The target was large ribosomal subunit protein bL21 from Pseudomonadota.

Target sequence: MYAVFVTGGKQYRASPGDQLQVEKLPAAEGDSVEFTDVLMIGEGRNLKVGKPKVAGGKVKAKVLAQGRTDKVSVIKFKRRTTYKRMGTHRQSFTLVEITGITGGPKQGDGAAAE

Starting antibody Fv, with heavy (HC) and light (LC) chains each numbered sequentially: VH: QVQLQHSGGGLEQPGGSLRISCAASGFTLRNGEVSWVRQAPGKGLQWVSTIDFDTGDIHYADSVRGRFTVSRDTSKNMVYLQMNSLRVEDTALYYCVKNIFDFFFWGQGTLVTVSS VL: DIQMTQSPATLSVSPGETVTLSCRASQSVDDDLAWYRHKAGQAPMILVSGANILASGAPARFSGSGYGTEFTLTITSLQSEDFAVYYCLQYETLPLTFGQGTKVEVK

Predicted starting complex, target first:
């Protein structure tokens, strides 16, 4: 099961167990957080798409760490993953682990492709 | 309370074998990297091996290749270092280090002593 | 392999001083450079990653700078717990390589 959700004005795709770097959350390390701005939830071939949000959709996460840059502004490639850091501005971010997704499709829920 | 907890250190003779382990708690070993890093007495830090959870690739320092084997048990949220054909120069404090993006988490280390 | 060279090897200073430690890479590591403080009997404490990202839990008196091959760690208003060994680590490519350390000791 995966979800696409929005936090801090950015969109993320994640499954339980995934660790993501998201826009700063006002939470402490060890805290649980919930993302309710869920655009879609999928499992196998089943898909539940929000209009604009999936009703009852929630992505649960745990805050693992907080970080910030004072003056970083580079675009880079990691040797085994790709990501970009942008701007010369101070940027804060939060490392989270996705712990659960609720509000997903049931067997036979309106799958998009017939 | 992200933690990496070590076990399995101890004393062994040259030519012997030992397995050390690193258990993750507070997070899942699913993506990013785990490295083994060691510090011999009076020396600096030395890289031993890295397992990449995204690709499954495992890399070893030349000094341990063929003697040490990294493995994982995802159901137990653990990484292991099997050390065979131990040498006196393998005596060190061994750390597991989790890295994802620019975040790092270090274990407390476990001592491996190889002596006659 | 990318060689990491730290300078100075030892730095003798008084509490409250501001110090700058240097780390040089034999080839570019972009900004994949971390700084650790290591006290005997404790796990290394991450201070800075990504060359200039202050780690969670690291004191605000630490700051990092650099890109490519030349990097610095600055400690303002040095505290008693800062008398320790500091290492740089590059994580741009394998093998991971560490500087030999800079020992910061009380004058």

All structures and outcomes here are model predictions, and none was tested experimentally.

The first step put leucine in place of HC Thr28 and HC Ile100, alanine in place of HC Gly32 and serine in place of HC Phe103. The starting design, serving as the template, had no reliable pose, so their contacts were unknown. The swaps were predicted to render it less potent at binding, and the pose stayed unresolved.

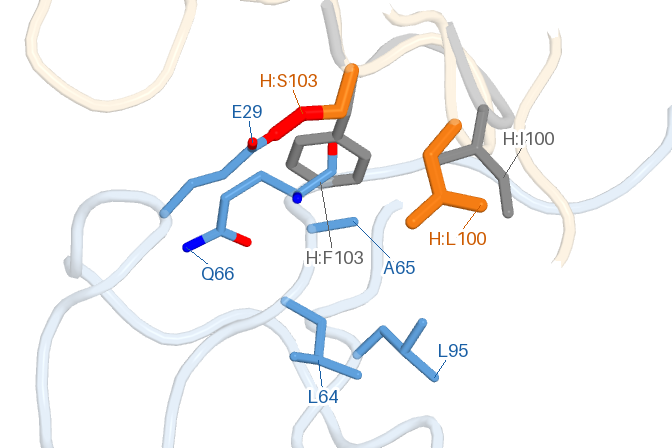
Serine at HC 103 and leucine at HC 100, with the old binder overlaid on the new pose and target Glu29, Leu64, Gln66 and Leu95 drawn (old side chains gray, new orange, target blue). Only one of the repeated predictions is pictured each time, with dashes for its possible hydrogen bonds; a bond that most other predictions lack is treated as absent in the text.

Next came histidine in place of both HC Phe27 and HC Phe101, and glutamate in place of HC Asn99. These made predicted binding weaker, with no dependable contacts to explain why.

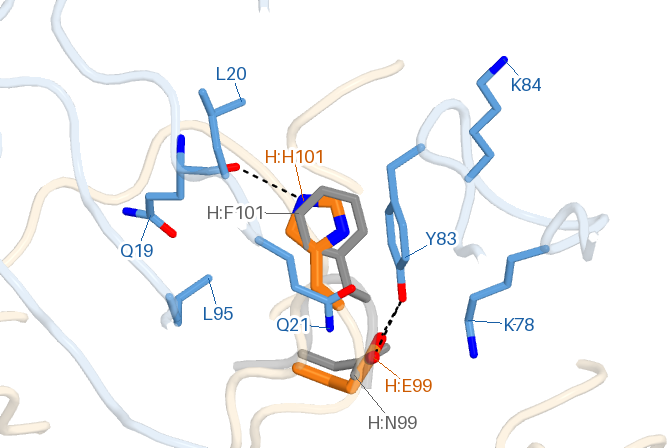
Histidine at HC 101 and glutamate at HC 99, with target Gln19, Leu20, Gln21 and Leu95.

The third step tried glycine in place of HC Glu33, leucine in place of HC Phe103, serine in place of HC Phe105 and threonine in place of LC Ser56. Following these swaps, the binder was expected to bind less tightly, and it still had no settled pose.

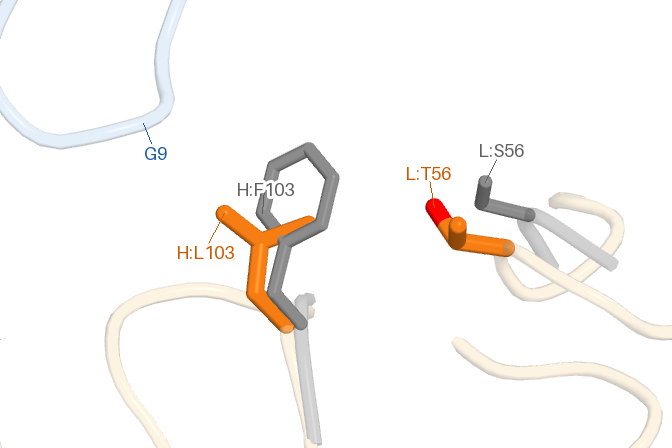
Leucine at HC 103 and threonine at LC 56, with target Gly9 and the old binder overlaid on the new pose.

Alanine in place of HC Gly32 was then combined with lysine in place of HC Asp54 and valine in place of LC Ile53. This rendered the binder less potent in the model, again without an interpretable interface.

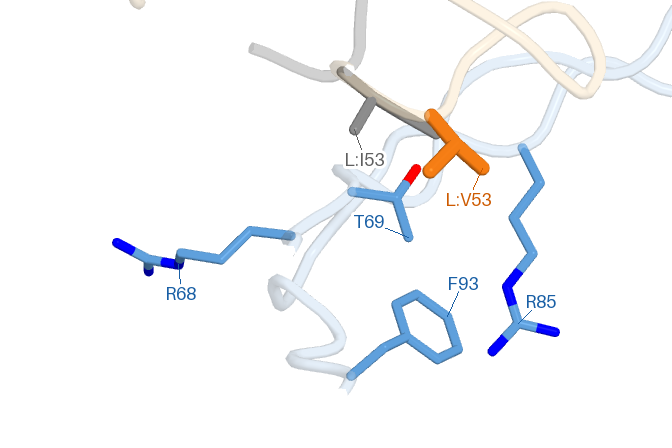
Valine at LC 53, with target Arg68, Thr69, Arg85 and Phe93.

The fifth step introduced threonine in place of HC Arg30, methionine in place of HC Lys98, and glycine in place of HC Phe105 and LC Asp31. Computed binding became weaker, and the placement remained too uncertain to suggest a cause.

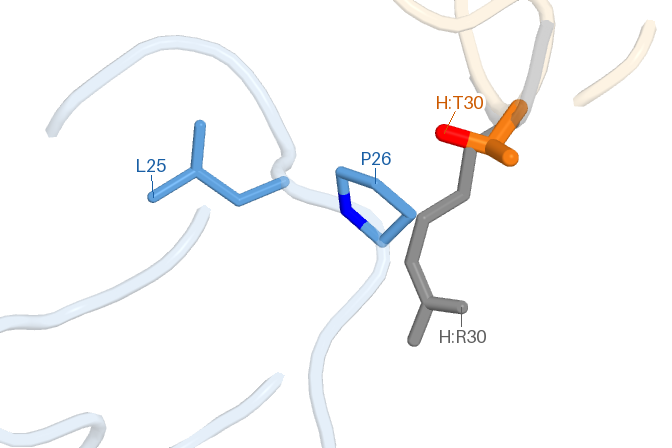
Threonine at HC 30, with target Leu25 and Pro26 and the old binder overlaid on the new pose.

In CDR-L2, the sixth step put tryptophan in place of LC Leu54 and glutamine in place of LC Ala55, neither having known contacts. Following this pair, the binder was predicted to bind far more tightly, and it became the template. A credible pose appeared, with LC Trp54 lying against target Gln66, Gly67 and Arg68 and forming a backbone-to-backbone hydrogen bond with that arginine. LC Gln55 only grazed target Gln66. Glycine leaves a flat patch on a strand, which plausibly suited the broad indole, although the swaps were not tested separately.

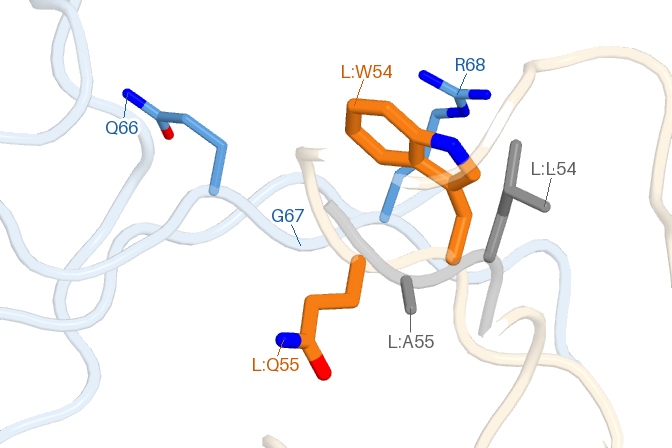
Tryptophan at LC 54 and glutamine at LC 55, with target Gln66, Gly67 and Arg68.

The seventh step tried aspartate in place of HC Arg30 and leucine in place of HC Ile100. The arginine had touched target Gly17 and formed a salt bridge with target Asp18, while the isoleucine rested on target Gln19 and Leu95. The swaps rendered the modelled binder far less potent, and the pose dissolved. Setting one carboxylate near another was a likely cost, though the leucine may have contributed.

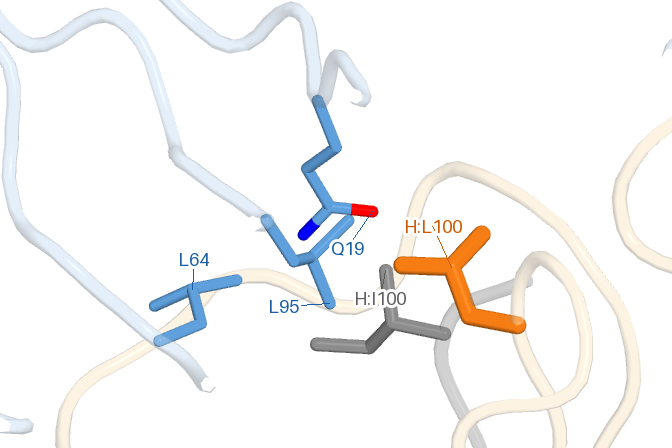
Leucine at HC 100, with target Gln19, Leu64 and Leu95.

Then came serine in place of HC Phe27, which had contacted target Leu64, and threonine in place of LC Ser56, which had packed against and hydrogen-bonded to target Glu29 and Gln66. These made predicted binding weaker. LC Thr56 kept the bonds to the target Gln66 backbone but lost the rest, and HC Ser27 still reached target Leu64, presumably burying less of it. Small gains elsewhere apparently did not compensate.

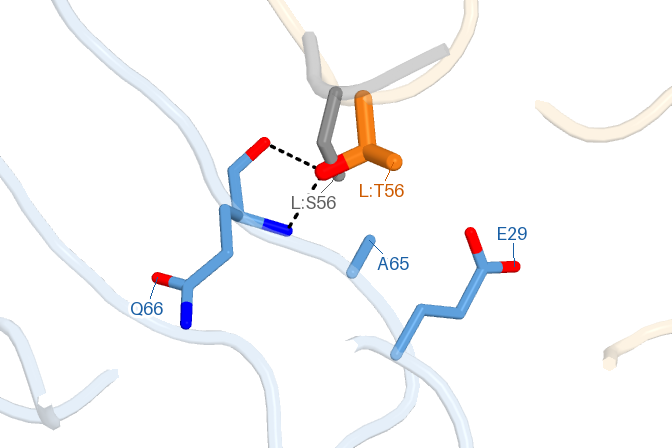
Threonine at LC 56, with target Glu29, Ala65 and Gln66.

The ninth step placed valine at HC Ile100, serine at LC Asp31, leucine at LC Trp54 and tyrosine at LC Gln55. LC Asp31 had formed a salt bridge with target Lys71, and the others had the contacts described above. Following these swaps, the binder was expected to bind less tightly. HC Val100 and LC Tyr55 preserved their predecessors' contacts, but the salt bridge disappeared and LC Leu54 kept only the backbone bond. LC Asn52 also let go of target Thr69 and Lys71, so a loosened light-chain grip seemed the likeliest cause.

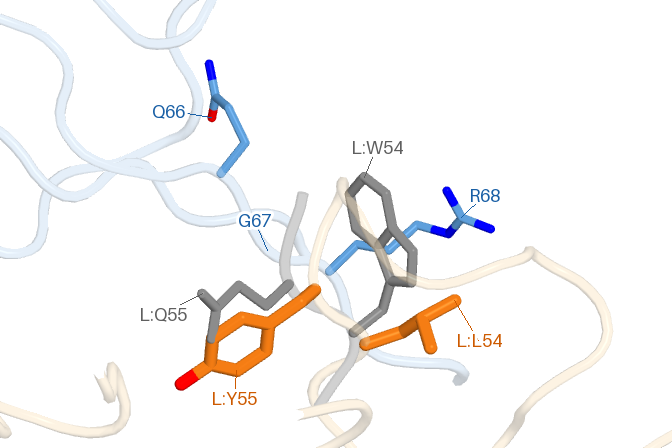
Leucine at LC 54 and tyrosine at LC 55, with target Gln66, Gly67 and Arg68.

Leucine in place of HC Phe27 and serine in place of LC Trp54 next replaced the rings covering target Leu64 and target Gln66 to Arg68. This rendered the binder less potent in the prediction, despite new salt bridges from HC Asp102 and LC Asp32 to target Lys78. HC Leu27 retained its contact, whereas LC Ser54 held only the backbone bond, again suggesting that the indole's packing mattered.

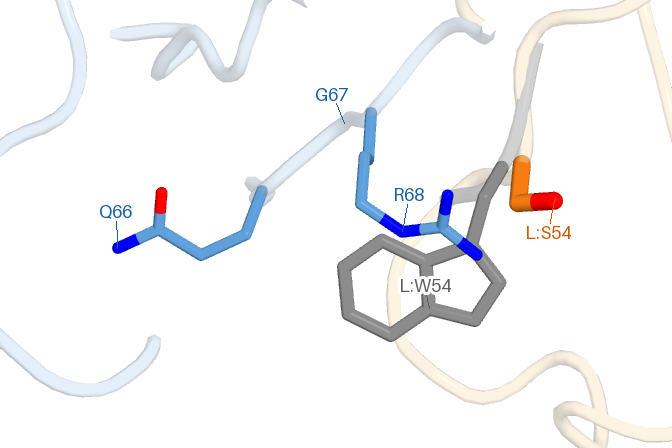
Serine at LC 54, with target Gln66, Gly67 and Arg68.

The eleventh step used arginine in place of HC Thr28, tyrosine in place of HC Phe103 and valine in place of LC Ser56. The threonine had hydrogen-bonded to target Gln19 and Glu97, and the serine to target Glu29 and Gln66. The phenylalanine had nestled among target Gln21, Ala65, Gln66, Gly67, Phe93 and Leu95. The swaps made computed binding far weaker, leaving no trustworthy pose. Removing two bonding hydroxyls or pushing a new one into a snug, partly hydrophobic site could each have been responsible.

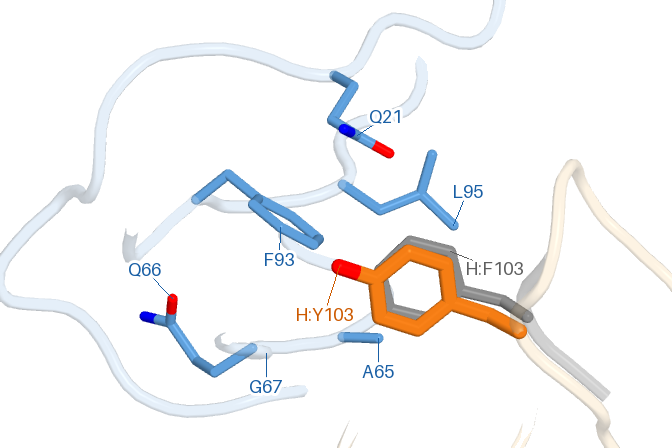
Tyrosine at HC 103, with target Gln21, Ala65, Gln66, Gly67, Phe93 and Leu95.

Glutamine in place of HC Asn31, which had only skimmed target Gly17 to Gln19, was then paired with leucine in place of LC Trp54, the cover over target Gln66 to Arg68. Following this, the binder was predicted to bind far less tightly, and its pose was lost. Removing the indole was the obvious suspect, although leucine there had earlier allowed a pose.

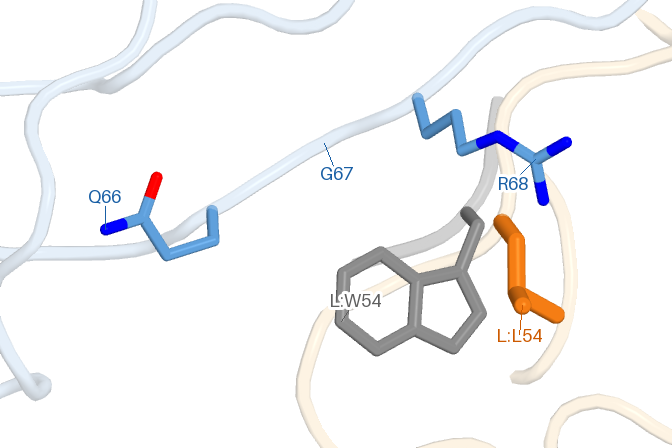
Leucine at LC 54, with target Gln66, Gly67 and Arg68.

The thirteenth step put glutamine in place of both HC Gly26 and HC Asn31, and aspartate in place of LC Asn52. The glycine had brushed target Lys62 and Leu64, and HC Asn31 target Gly17 to Gln19. LC Asn52 had hydrogen-bonded to target Thr69 and leaned on target Lys71. The swaps rendered the modelled binder more potent, giving a new template. HC Gln26 hydrogen-bonded to target Lys62, and HC Gln31 reached the target Gln19 backbone. LC Asp52 kept the old contacts while adding a salt bridge with target Lys71 and bonds to the backbone of target Asp70 and Lys71. Longer reach and complementary charge probably outweighed a few losses, including the hold of LC Ser56 on target Glu29.

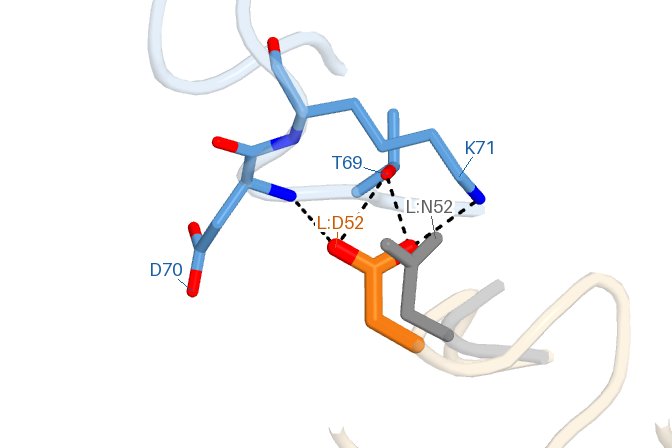
Aspartate at LC 52, with target Thr69, Asp70 and Lys71.

Next were isoleucine in place of HC Thr50, which had scarcely met target Arg80, and phenylalanine in place of HC Ile100, on target Gln19 and Leu95. These made predicted binding far weaker. Both new residues kept the same partners, but HC Gln31 stopped packing against target Gln19, HC Phe101 left target Leu95, and LC Asp52 lost its bond to target Asp70. The larger ring may have crowded its neighbours.

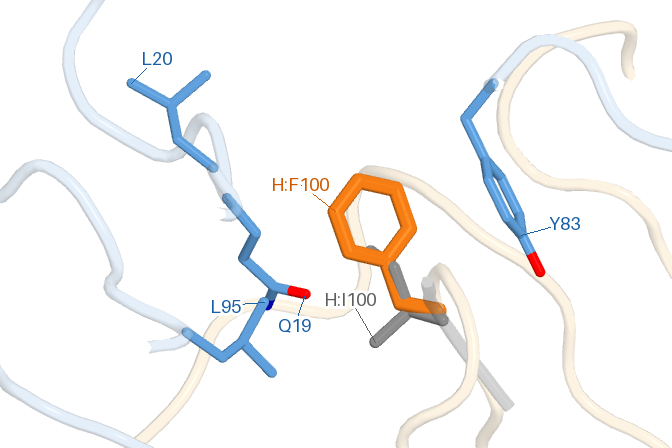
Phenylalanine at HC 100, with target Gln19, Leu20, Tyr83 and Leu95.

The fifteenth step tried proline in place of HC Phe27 and HC Ile100, aspartate in place of HC Lys98 and tyrosine in place of LC Trp54. The lysine had lightly touched target Gln19, while the others packed on target Leu64, Leu95 and the Gly67 patch, respectively. Following these swaps, the binder was expected to bind far less tightly, and no reliable pose remained. Prolines may have distorted both heavy-chain loops, but the effects could not be separated.

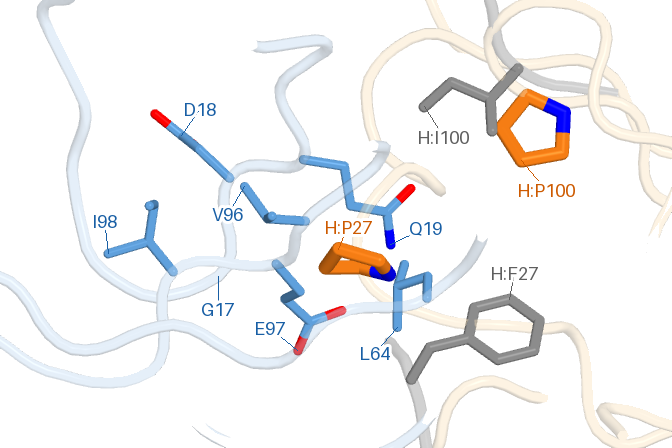
Proline at HC 27 and HC 100, overlaid on the earlier pose, with target Gln19, Leu64 and Glu97.

The sixteenth step brought glutamate in place of HC Asp57, valine in place of HC Ile100, asparagine in place of HC Asp102 and tyrosine in place of LC Leu94. HC Asp57 had lacked a steady partner, HC Ile100 had rested on target Gln19 and Leu95, and LC Leu94 on target Arg80. HC Asp102 had formed salt bridges with target Lys78 and Arg85 and a hydrogen bond with target Tyr83. The swaps rendered the binder more potent in the prediction, and all were kept. Yet HC Val100 touched only target Leu95, the other three had no persistent partner, and some packing elsewhere vanished. The contacts did not explain the gain.

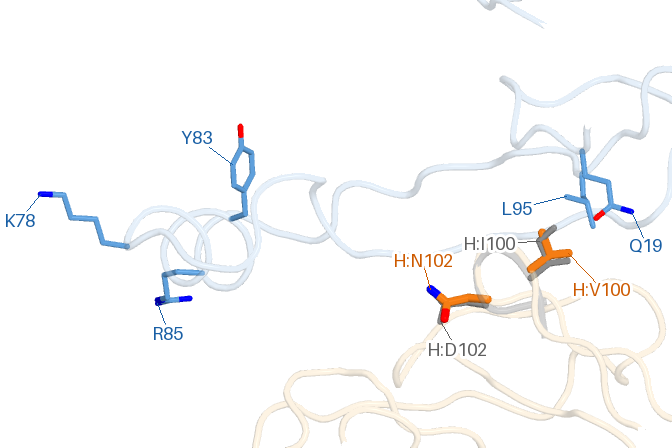
Valine at HC 100 and asparagine at HC 102, with target Gln19, Lys78, Tyr83, Arg85 and Leu95.

This design was the best overall, with a confidently modelled interface and far stronger predicted binding than the start. It carried the swaps from the sixth, thirteenth and sixteenth steps.

Its sequence: VH: QVQLQHSGGGLEQPGGSLRISCAASQFTLRQGEVSWVRQAPGKGLQWVSTIDFDTGEIHYADSVRGRFTVSRDTSKNMVYLQMNSLRVEDTALYYCVKNVFNFFFWGQGTLVTVSS VL: DIQMTQSPATLSVSPGETVTLSCRASQSVDDDLAWYRHKAGQAPMILVSGADIWQSGAPARFSGSGYGTEFTLTITSLQSEDFAVYYCLQYETYPLTFGQGTKVEVK

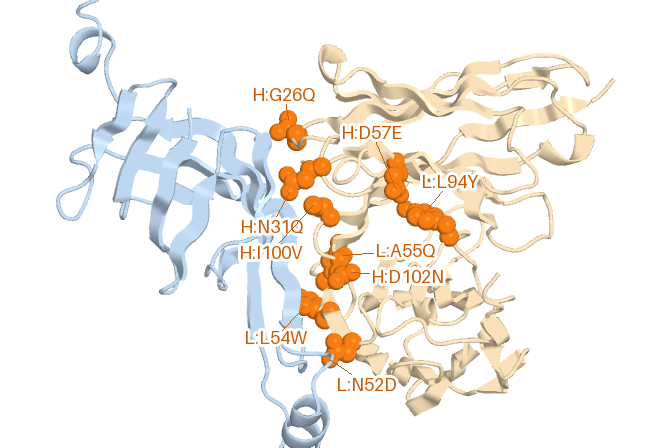
The final complex, with the target pale blue, the binder pale orange and side chains differing from the start as orange spheres.

Taken together, the predictions favored covering the target's strands with hydrophobic side chains. Tryptophan at LC 54 lay over target Gln66 to Arg68, and phenylalanine at HC 103 spanned target Ala65 to Gly67, Phe93 and Leu95. Phenylalanines at HC 27, 101 and 105, with a modest beta-branched residue at HC 100, covered target Leu64, Leu20 and Leu95. Around this core, the predictions favored aspartates at LC 31 and 52 for target Lys71, serine at LC 56 for the target Gln66 backbone, and hydrogen-bonding HC Gln26, Thr28 and Gln31 for target Lys62, Glu97 and Gln19. Salt bridges to target Lys78 and Arg85 appeared dispensable. Although the evidence came from combined swaps, the predictions argued against shrinking LC Trp54, replacing the contacting phenylalanines, putting a bulky ring or proline at HC 100, and placing an acid beside target Asp18.